# Nanobody changes at the interface with bacterial translation initiation factor IF-3

Target, IF-3: MRRNTKDTQRVNEAIRANVVRVIKSDGDQAGIMNVREALSLAAEEGLDLVEIAPNSDPPVCKIMNFGKYKFQQSKKAKDAKVKQKHVQVKEVKFRPRIDEHDFQTKVRHIRKFIGQGDKVRVFVHFRGREMAHRELGARLLGRVLEETQDIIQVEKHPSMEGNQMAMIVVGQEALTKGKAPKGKADEKSREVSDQPGK

Starting nanobody, numbered sequentially like the target: EVQLLESGGGEVQPGGSLRLSCAASGFTFRGYFMSWYRQAPGKQREWVSTITGRSFIAYAESVKGRFTISRDNAKNTLYLQMSSLRAEDTAVYYCAAQHIKGPLGSPPDYWGQGTLVTVKP

A model of the two together, with the target as the first chain:
């Protein structure tokens, strides 16, 4: 019989290990004990003994309400998917004669928005006589692309829109499955991915 | 020694086409934004087009849709394909290079000698 869900965690009498490390319902460790003692502790509180780390030695179990836990996990996953549906378009404005420090600050903003999954409208705003120097806008947008080529691609190529030279960029995320973390680490917690400071 | 050498200029009738080339040497071509400028007799030099190392391309409004800039990094060569040429396109065309990490807003670092394009009336 194939399993229909990823929540095939061993619970209560389904736990096969004889010795387990127990985490109490309040999060404190109860220590290492035989599984019968662990079951008794869970029963005393009217809760379940759930094997949360089967590959540990000894396996780690937690005393909790398993039904409530599964409901909360389902809701959390649903909320995350709804949030992912709403791609926003952020704007980053440049002036033709921006200095290096401000330029780098705005490039950092572009990187941040792209990392959030947003599209970014990157534009150079020209005022009055600056319109005679459209080449400065071309160079500036070109440099933005050179400094962000690792993570962006152009969705809408640069063009003049009134007194603005604008492009739209998006992330190169389309084919990132080979770069996604594959570790056994608990991805539900606040554990940092394998990309800290990278 | 840095050199930018333009070629491909000549006479053409209105509506005709020409392809300009700019052979670059003496610097790391991939590290530079490449541009075309032009100067008609008695006028100031004006920007025509710029291409970077990615496919970012920008054109002056007067040539958009008629000119195509491209580069071949393996050959260290910049190109300008000109079509639907008009009398007002008559000018000396200059190749220019500017380091990608150079000061923002600075003029090009290097200029070619120019190649003459004449569109007969």
């Amino acid at each position: 019989m194939r399993r229909n869900t990823k929540d095939t965690q061993r619970v209560n009498e389904a736990i096969r290990a004889n010795v387990v490390r127990v985490i109490k319902s309040d999060g404190d460790q109860a220590g290492i004990m035989n599984v019968r003692e662990a079951l008794s502790l869970a029963a005393e509180e009217g809760l379940d003994l759930v094997e949360i780390a089967p590959n540990s030695d000894p396996p780690v179990c937690k005393i909790m309400n398993f039904g409530k836990y599964k409901f909360q996990q389902s809701k959390k996953a649903k909320d995350a998917k709804v949030k992912q549906k709403h791609v926003q378009v952020k704007e980053v404005k440049f002036r033709p004669r921006i200095d290096e420090h401000d330029f780098q600050t705005k490039v950092r903003h572009i990187r941040k928005f792209i990392g959030q999954g947003d599209k970014v409208r990157v534009f150079v705003h020209f005022r009055g006589r600056e319109m005679a120097h459209r080449e400065l806008g071309a160079r500036l947008l070109g440099r933005v692309l050179e400094e962000t080529q690792d993570i962006i691609q152009v969705e809408k190529h640069p063009s003049m829109e009134g007194n603005q030279m604008a492009m739209i960029v998006v992330g190169q995320e389309a084919l990132t499955k080979g770069k996604a973390p594959k570790g056994k680490a608990d991805e539900k917690s606040r554990e940092v991915s394998d990309q800290p400071g990278k | 020694e840095v050199q930018l050498l333009e070629s491909g200029g000549g006479e053409v009738q209105p509506g005709g086409s020409l392809r300009l080339s700019c052979a670059a040497s003496g610097f790391t071509f991939r590290g530079y934004f490449m541009s075309w400028y032009r100067q008609a007799p008695g006028k100031q030099r004006e920007w025509v087009s710029t291409i970077t190392g990615r496919s970012f391309i920008a054109y002056a409004e007067s040539v958009k849709g008629r000119f195509t800039i491209s580069r071949d990094n393996a050959k260290n060569t910049l190109y300008l394909q000109m079509s639907s040429l008009r009398a007002e396109d008559t000018a000396v065309y200059y190749c220019a290079a500017q380091h990608i990490k150079g000061p923002l807003g600075s003029p090009p670092d290097y200029w070619g000698q120019g190649t003459l394009v004449t569109v007969k009336p």

All structures and effects on binding were computed rather than measured.

## The CDR2 loop and the target helix

The first mutant was G53K+R54W. Binder Gly53 had grazed target Glu146, while binder Arg54 had made a backbone hydrogen bond to Glu146 and touched target Gln149. The predicted outcome was no real change in binding, so the starting design remained the baseline. In a shifted pose, Lys53 formed a salt bridge with Glu146 and Trp54 found no lasting partner. The gain and loss may have cancelled.

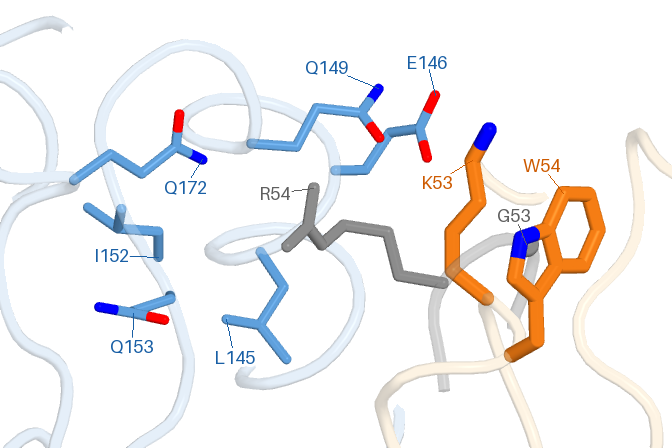
G53K+R54W near target Glu146 and Gln149, with old side chains gray, new ones orange and target residues blue. Dashes in these pictures mark polar contacts in a single prediction; the text counts only contacts that most of the models share.

R54K+I100E replaced the same arginine along with CDR3 Ile100, which had rested against target Glu146. Engineered into the baseline, the pair was predicted to preserve binding and was not kept. The pose moved, with Lys54 still touching target Gln149 and Glu100 lying against Glu146. The like charges were apparently tolerated, perhaps because solvent screened them.

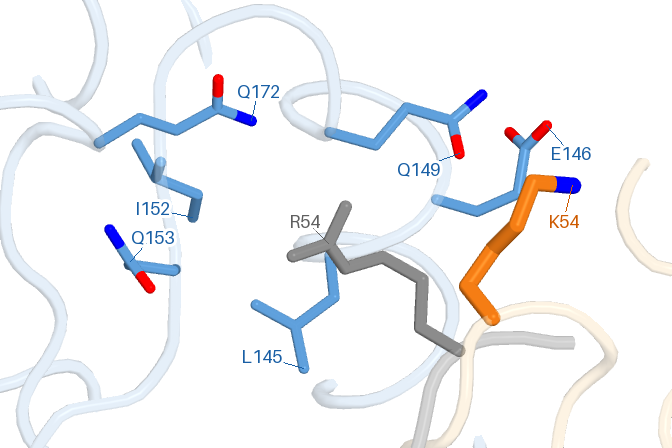
R54K beside target Glu146 and Gln149.

F56Y added a hydroxyl to a CDR2 ring that had lain across target Ala138, Leu141, Gly142, Leu145 and Pro158. The modelled complex was likely no different in strength from the baseline, which stood. Despite a shift, Tyr56 kept those contacts and hydrogen-bonded to the Ala138 backbone, suggesting that the ring mattered more than the hydroxyl.

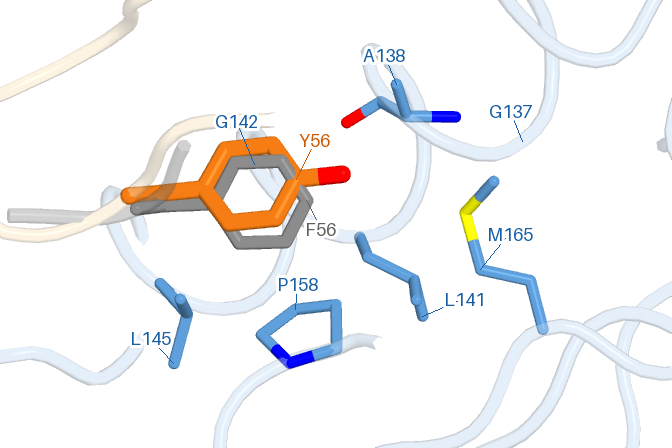
F56Y among target Ala138, Leu141, Gly142, Leu145 and Pro158.

G53P+F56D put aspartate on that nonpolar patch and proline where the binder had brushed target Glu146. The interface was predicted to bind far worse, and the mutant was dropped. No reliable pose emerged. Burying a charge in place of the ring was a plausible cause, although proline could also have distorted CDR2.

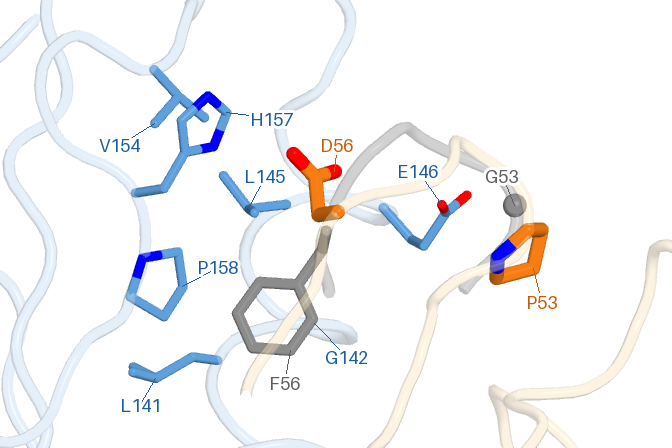
G53P+F56D with target Leu141, Leu145, Glu146 and Pro158.

## Packing around CDR1 and CDR3

F33V+G105L changed CDR1 Phe33, which had covered target Arg139, Gly142, Arg143 and Glu146, and CDR3 Gly105, which had skimmed target Leu136. Computed binding probably persisted unchanged, and neither change was kept. In the altered pose, Val33 lacked steady contacts and Leu105 reached target Arg97. Binder Leu104 left target Ile98 but gained a backbone hydrogen bond to Arg139, so CDR3 may have compensated for the missing ring.

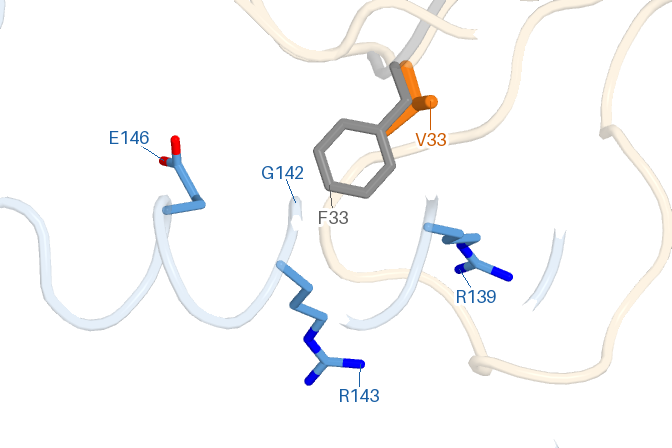
F33V facing target Arg139, Gly142, Arg143 and Glu146.

L104I reshaped a CDR3 side chain that had nestled against target Ile98, Phe103 and Arg143. The predicted result was essentially unchanged binding, leaving the baseline in place. Ile104 lost Arg143 but held Ile98 and Phe103, and that hydrophobic contact seemed sufficient.

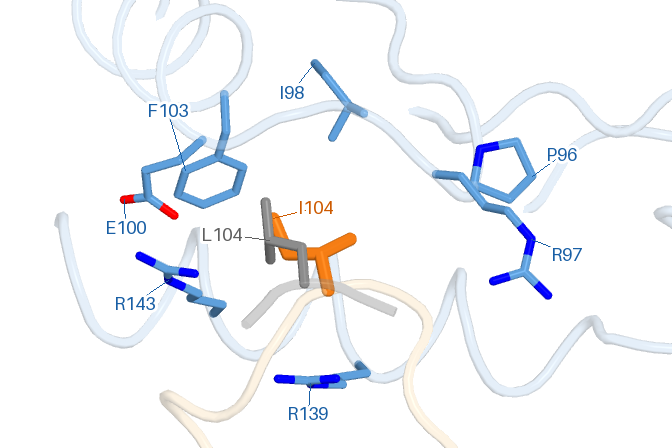
L104I near target Ile98, Phe103 and Arg143.

F56Y+Q98F combined tyrosine on the target's Leu141 patch with a change to CDR3 Gln98, which had leaned on target Arg139. Built into the baseline, the pair preserved predicted binding and was set aside. The pose shifted, but both rings packed where their predecessors had, apparently adding little.

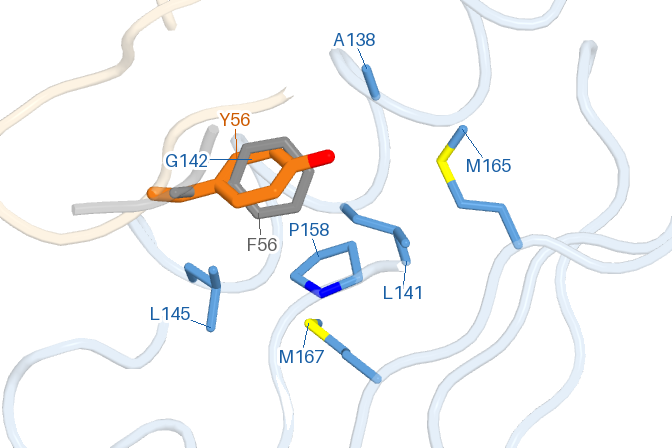
F56Y with target Leu141, Leu145, Pro158 and Met167.

L104V shortened the binder leucine that had contacted target Ile98, Phe103 and Arg143. The modelled complex was likely as tight as before, and the baseline stayed. Val104 touched target Phe103 and Leu140 in a shifted pose, while binder Thr52 left target Gly142. This site seemed to accept several branched hydrophobic shapes.

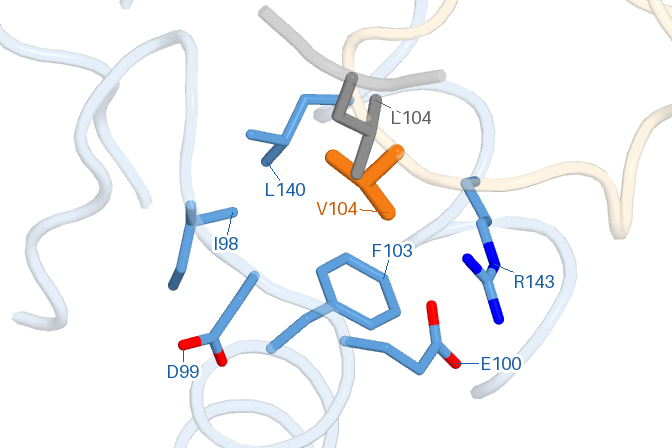
L104V near target Ile98, Phe103 and Leu140.

F33L exchanged the binder ring spanning target Arg139, Gly142, Arg143 and Glu146 for a smaller aliphatic group. The interface was predicted to bind better, and this mutant became the baseline. Leu33 packed only against Arg139, so contacts alone did not explain the gain. The accompanying shift may have seated the binder more comfortably.

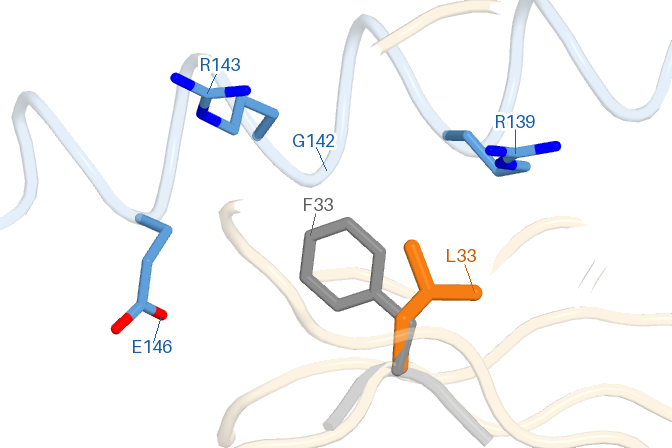
F33L opposite target Arg139, Gly142, Arg143 and Glu146.

## The target helix from Glu135 to Glu146

T50S+P107Q altered CDR2 Thr50 and CDR3 Pro107, which had made only glancing contact with target Ala138 and Arg139, respectively. Computed binding probably deteriorated, and the pair was discarded. Ser50 grazed target Glu135 and Ala138, while Gln107 had no steady partner. As the pose moved, binder Ile100 gained target Arg139 and Gly142, but binder Trp47 left Ala138, binder Gln98 lost a hydrogen bond to Arg139, and binder Leu104 left target Arg143. Either original residue may have helped position its neighbours.

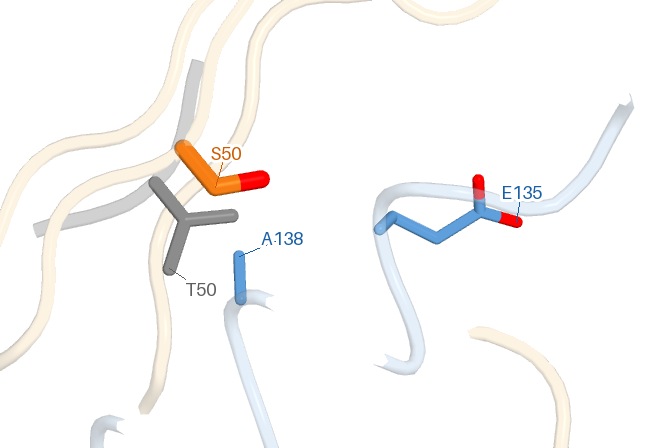
T50S beside target Glu135 and Ala138.

L33E+F56N placed polar groups where the binder's leucine had met target Arg139 and its phenylalanine had covered the Leu141 patch. The predicted outcome was a large loss of binding, and the baseline was retained. The binder could not be placed reliably. As with aspartate at position 56, lost hydrophobic packing was a likely cause, though neither change was tested alone.

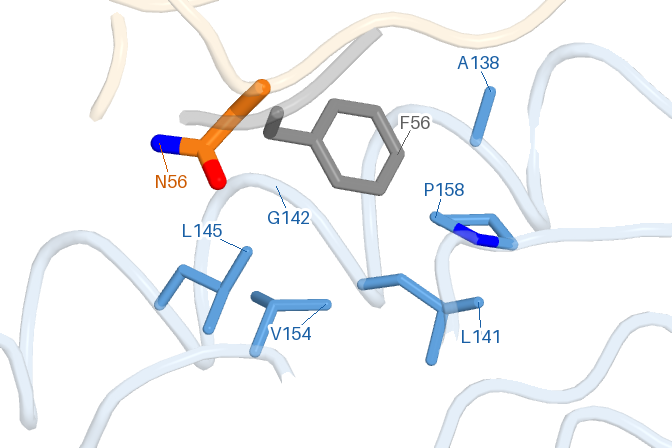
F56N laid onto the baseline pose, near target Leu141, Leu145 and Pro158.

I100H introduced a polar ring where the binder's isoleucine had touched target Glu146. Engineered into the baseline, it was predicted to loosen binding greatly and was rejected. In a shifted pose, His100 made a backbone hydrogen bond to target Arg139, binder Gly105 made another to target Arg97, and framework Tyr37 met target Glu135. These added contacts did not explain the loss.

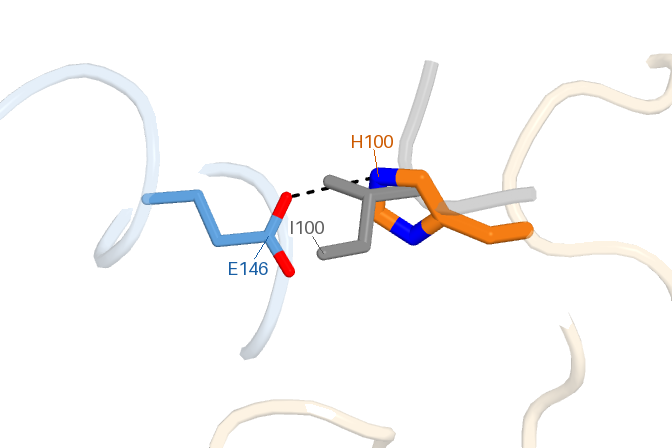
I100H next to target Glu146.

## The target's His157 loop and the adjoining helix

T52A+I57Y changed CDR2 Thr52, which had sat against target Gly142, and Ile57, which had scarcely reached target Pro158. The modelled complex was likely tighter than the baseline, and both changes were carried forward. Ala52 only brushed Gly142, whereas Tyr57 packed against target His157 and hydrogen-bonded to it. This new hold on the loop may have helped, but its effect was not separated from that of trimming position 52.

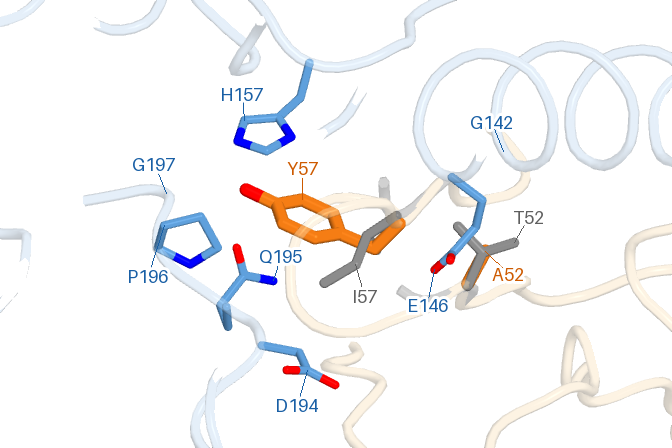
T52A+I57Y near target Gly142 and His157, with the old binder laid onto the new pose.

L33F restored the original ring where the binder's leucine had touched target Arg139. The interface was predicted to bind no differently, so leucine stayed. With a shift in pose, Phe33 contacted target Arg139, Gly142 and Arg143, while binder Thr50 left target Ala138. Leucine's earlier advantage apparently depended on its surroundings.

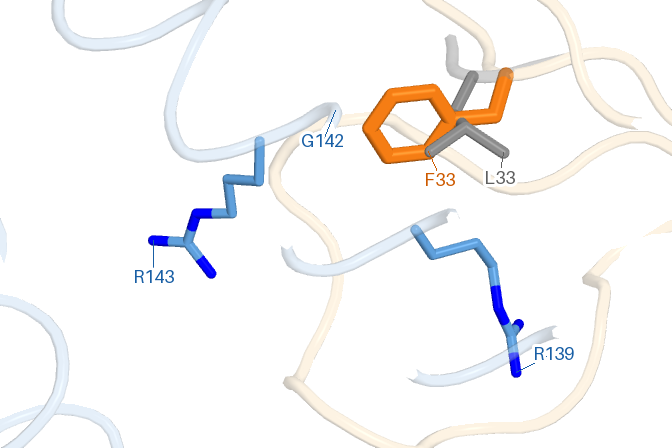
L33F facing target Arg139, Gly142 and Arg143.

I100P constrained CDR3 where isoleucine had lain against target Arg143 and Glu146. Computed binding probably deteriorated, and the baseline stood. Pro100 kept Glu146 and traded packing against Arg143 for a backbone hydrogen bond to it, while binder Thr50 lost target Ala138. The stiffer loop may have fitted this particular pose poorly.

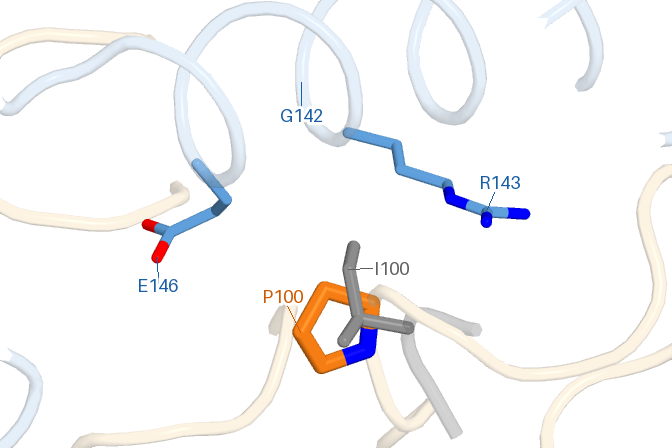
I100P beside target Gly142, Arg143 and Glu146.

G53S+I100P replaced that isoleucine again, together with CDR2 Gly53, which had no lasting target contact. The predicted outcome was a gain in binding, and both changes were kept. Ser53 had no steady partner either, and Pro100 touched target Glu146. The pose shifted: binder Lys101 reached Glu146, binder Leu33 moved from target Arg139 to Gly142, and binder Phe56 left target Ala138. A backbone hydrogen bond replaced binder Tyr57's earlier bond to target His157. Since proline alone had been unfavorable, serine made the difference in this setting, perhaps by reshaping CDR2.

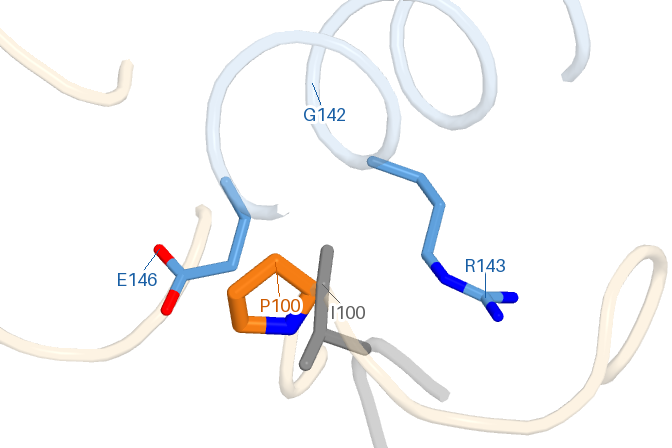
I100P in the double mutant, with target Gly142, Arg143 and Glu146.

## The interface as a whole

The best design carried F33L+T52A+G53S+I57Y+I100P. Its interface was modelled with confidence, and it was predicted to bind far better than the starting nanobody.

Final sequence: EVQLLESGGGEVQPGGSLRLSCAASGFTFRGYLMSWYRQAPGKQREWVSTIASRSFYAYAESVKGRFTISRDNAKNTLYLQMSSLRAEDTAVYYCAAQHPKGPLGSPPDYWGQGTLVTVKP

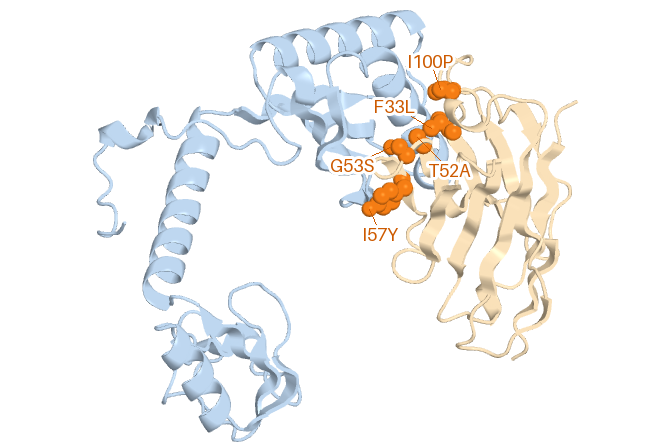
The final complex, with the target pale blue, the binder pale orange and changed side chains as orange spheres.

The predictions favored an aromatic ring at binder position 56, against target Leu141, Gly142, Leu145, Pro158 and Met167, and a branched hydrophobic residue at 104, against target Phe103. Along the target helix, binder Trp47 covered Arg134 and Glu135, Thr50 met Ala138, and Leu33 met Gly142. The target's arginines supplied polar anchors: Arg139 hydrogen-bonded with binder Gln98 and Ser106, and Arg143 with binder Gly102, the latter two through backbone bonds.

Two binder combinations were favored as pairs: Ala52 with Tyr57, which reached target His157, and Ser53 with Pro100, which lay against target Glu146. The predictions argued against histidine at 100, proline there without Ser53, T50S+P107Q, and both pairs that replaced the ring at 56 with a small polar or charged side chain.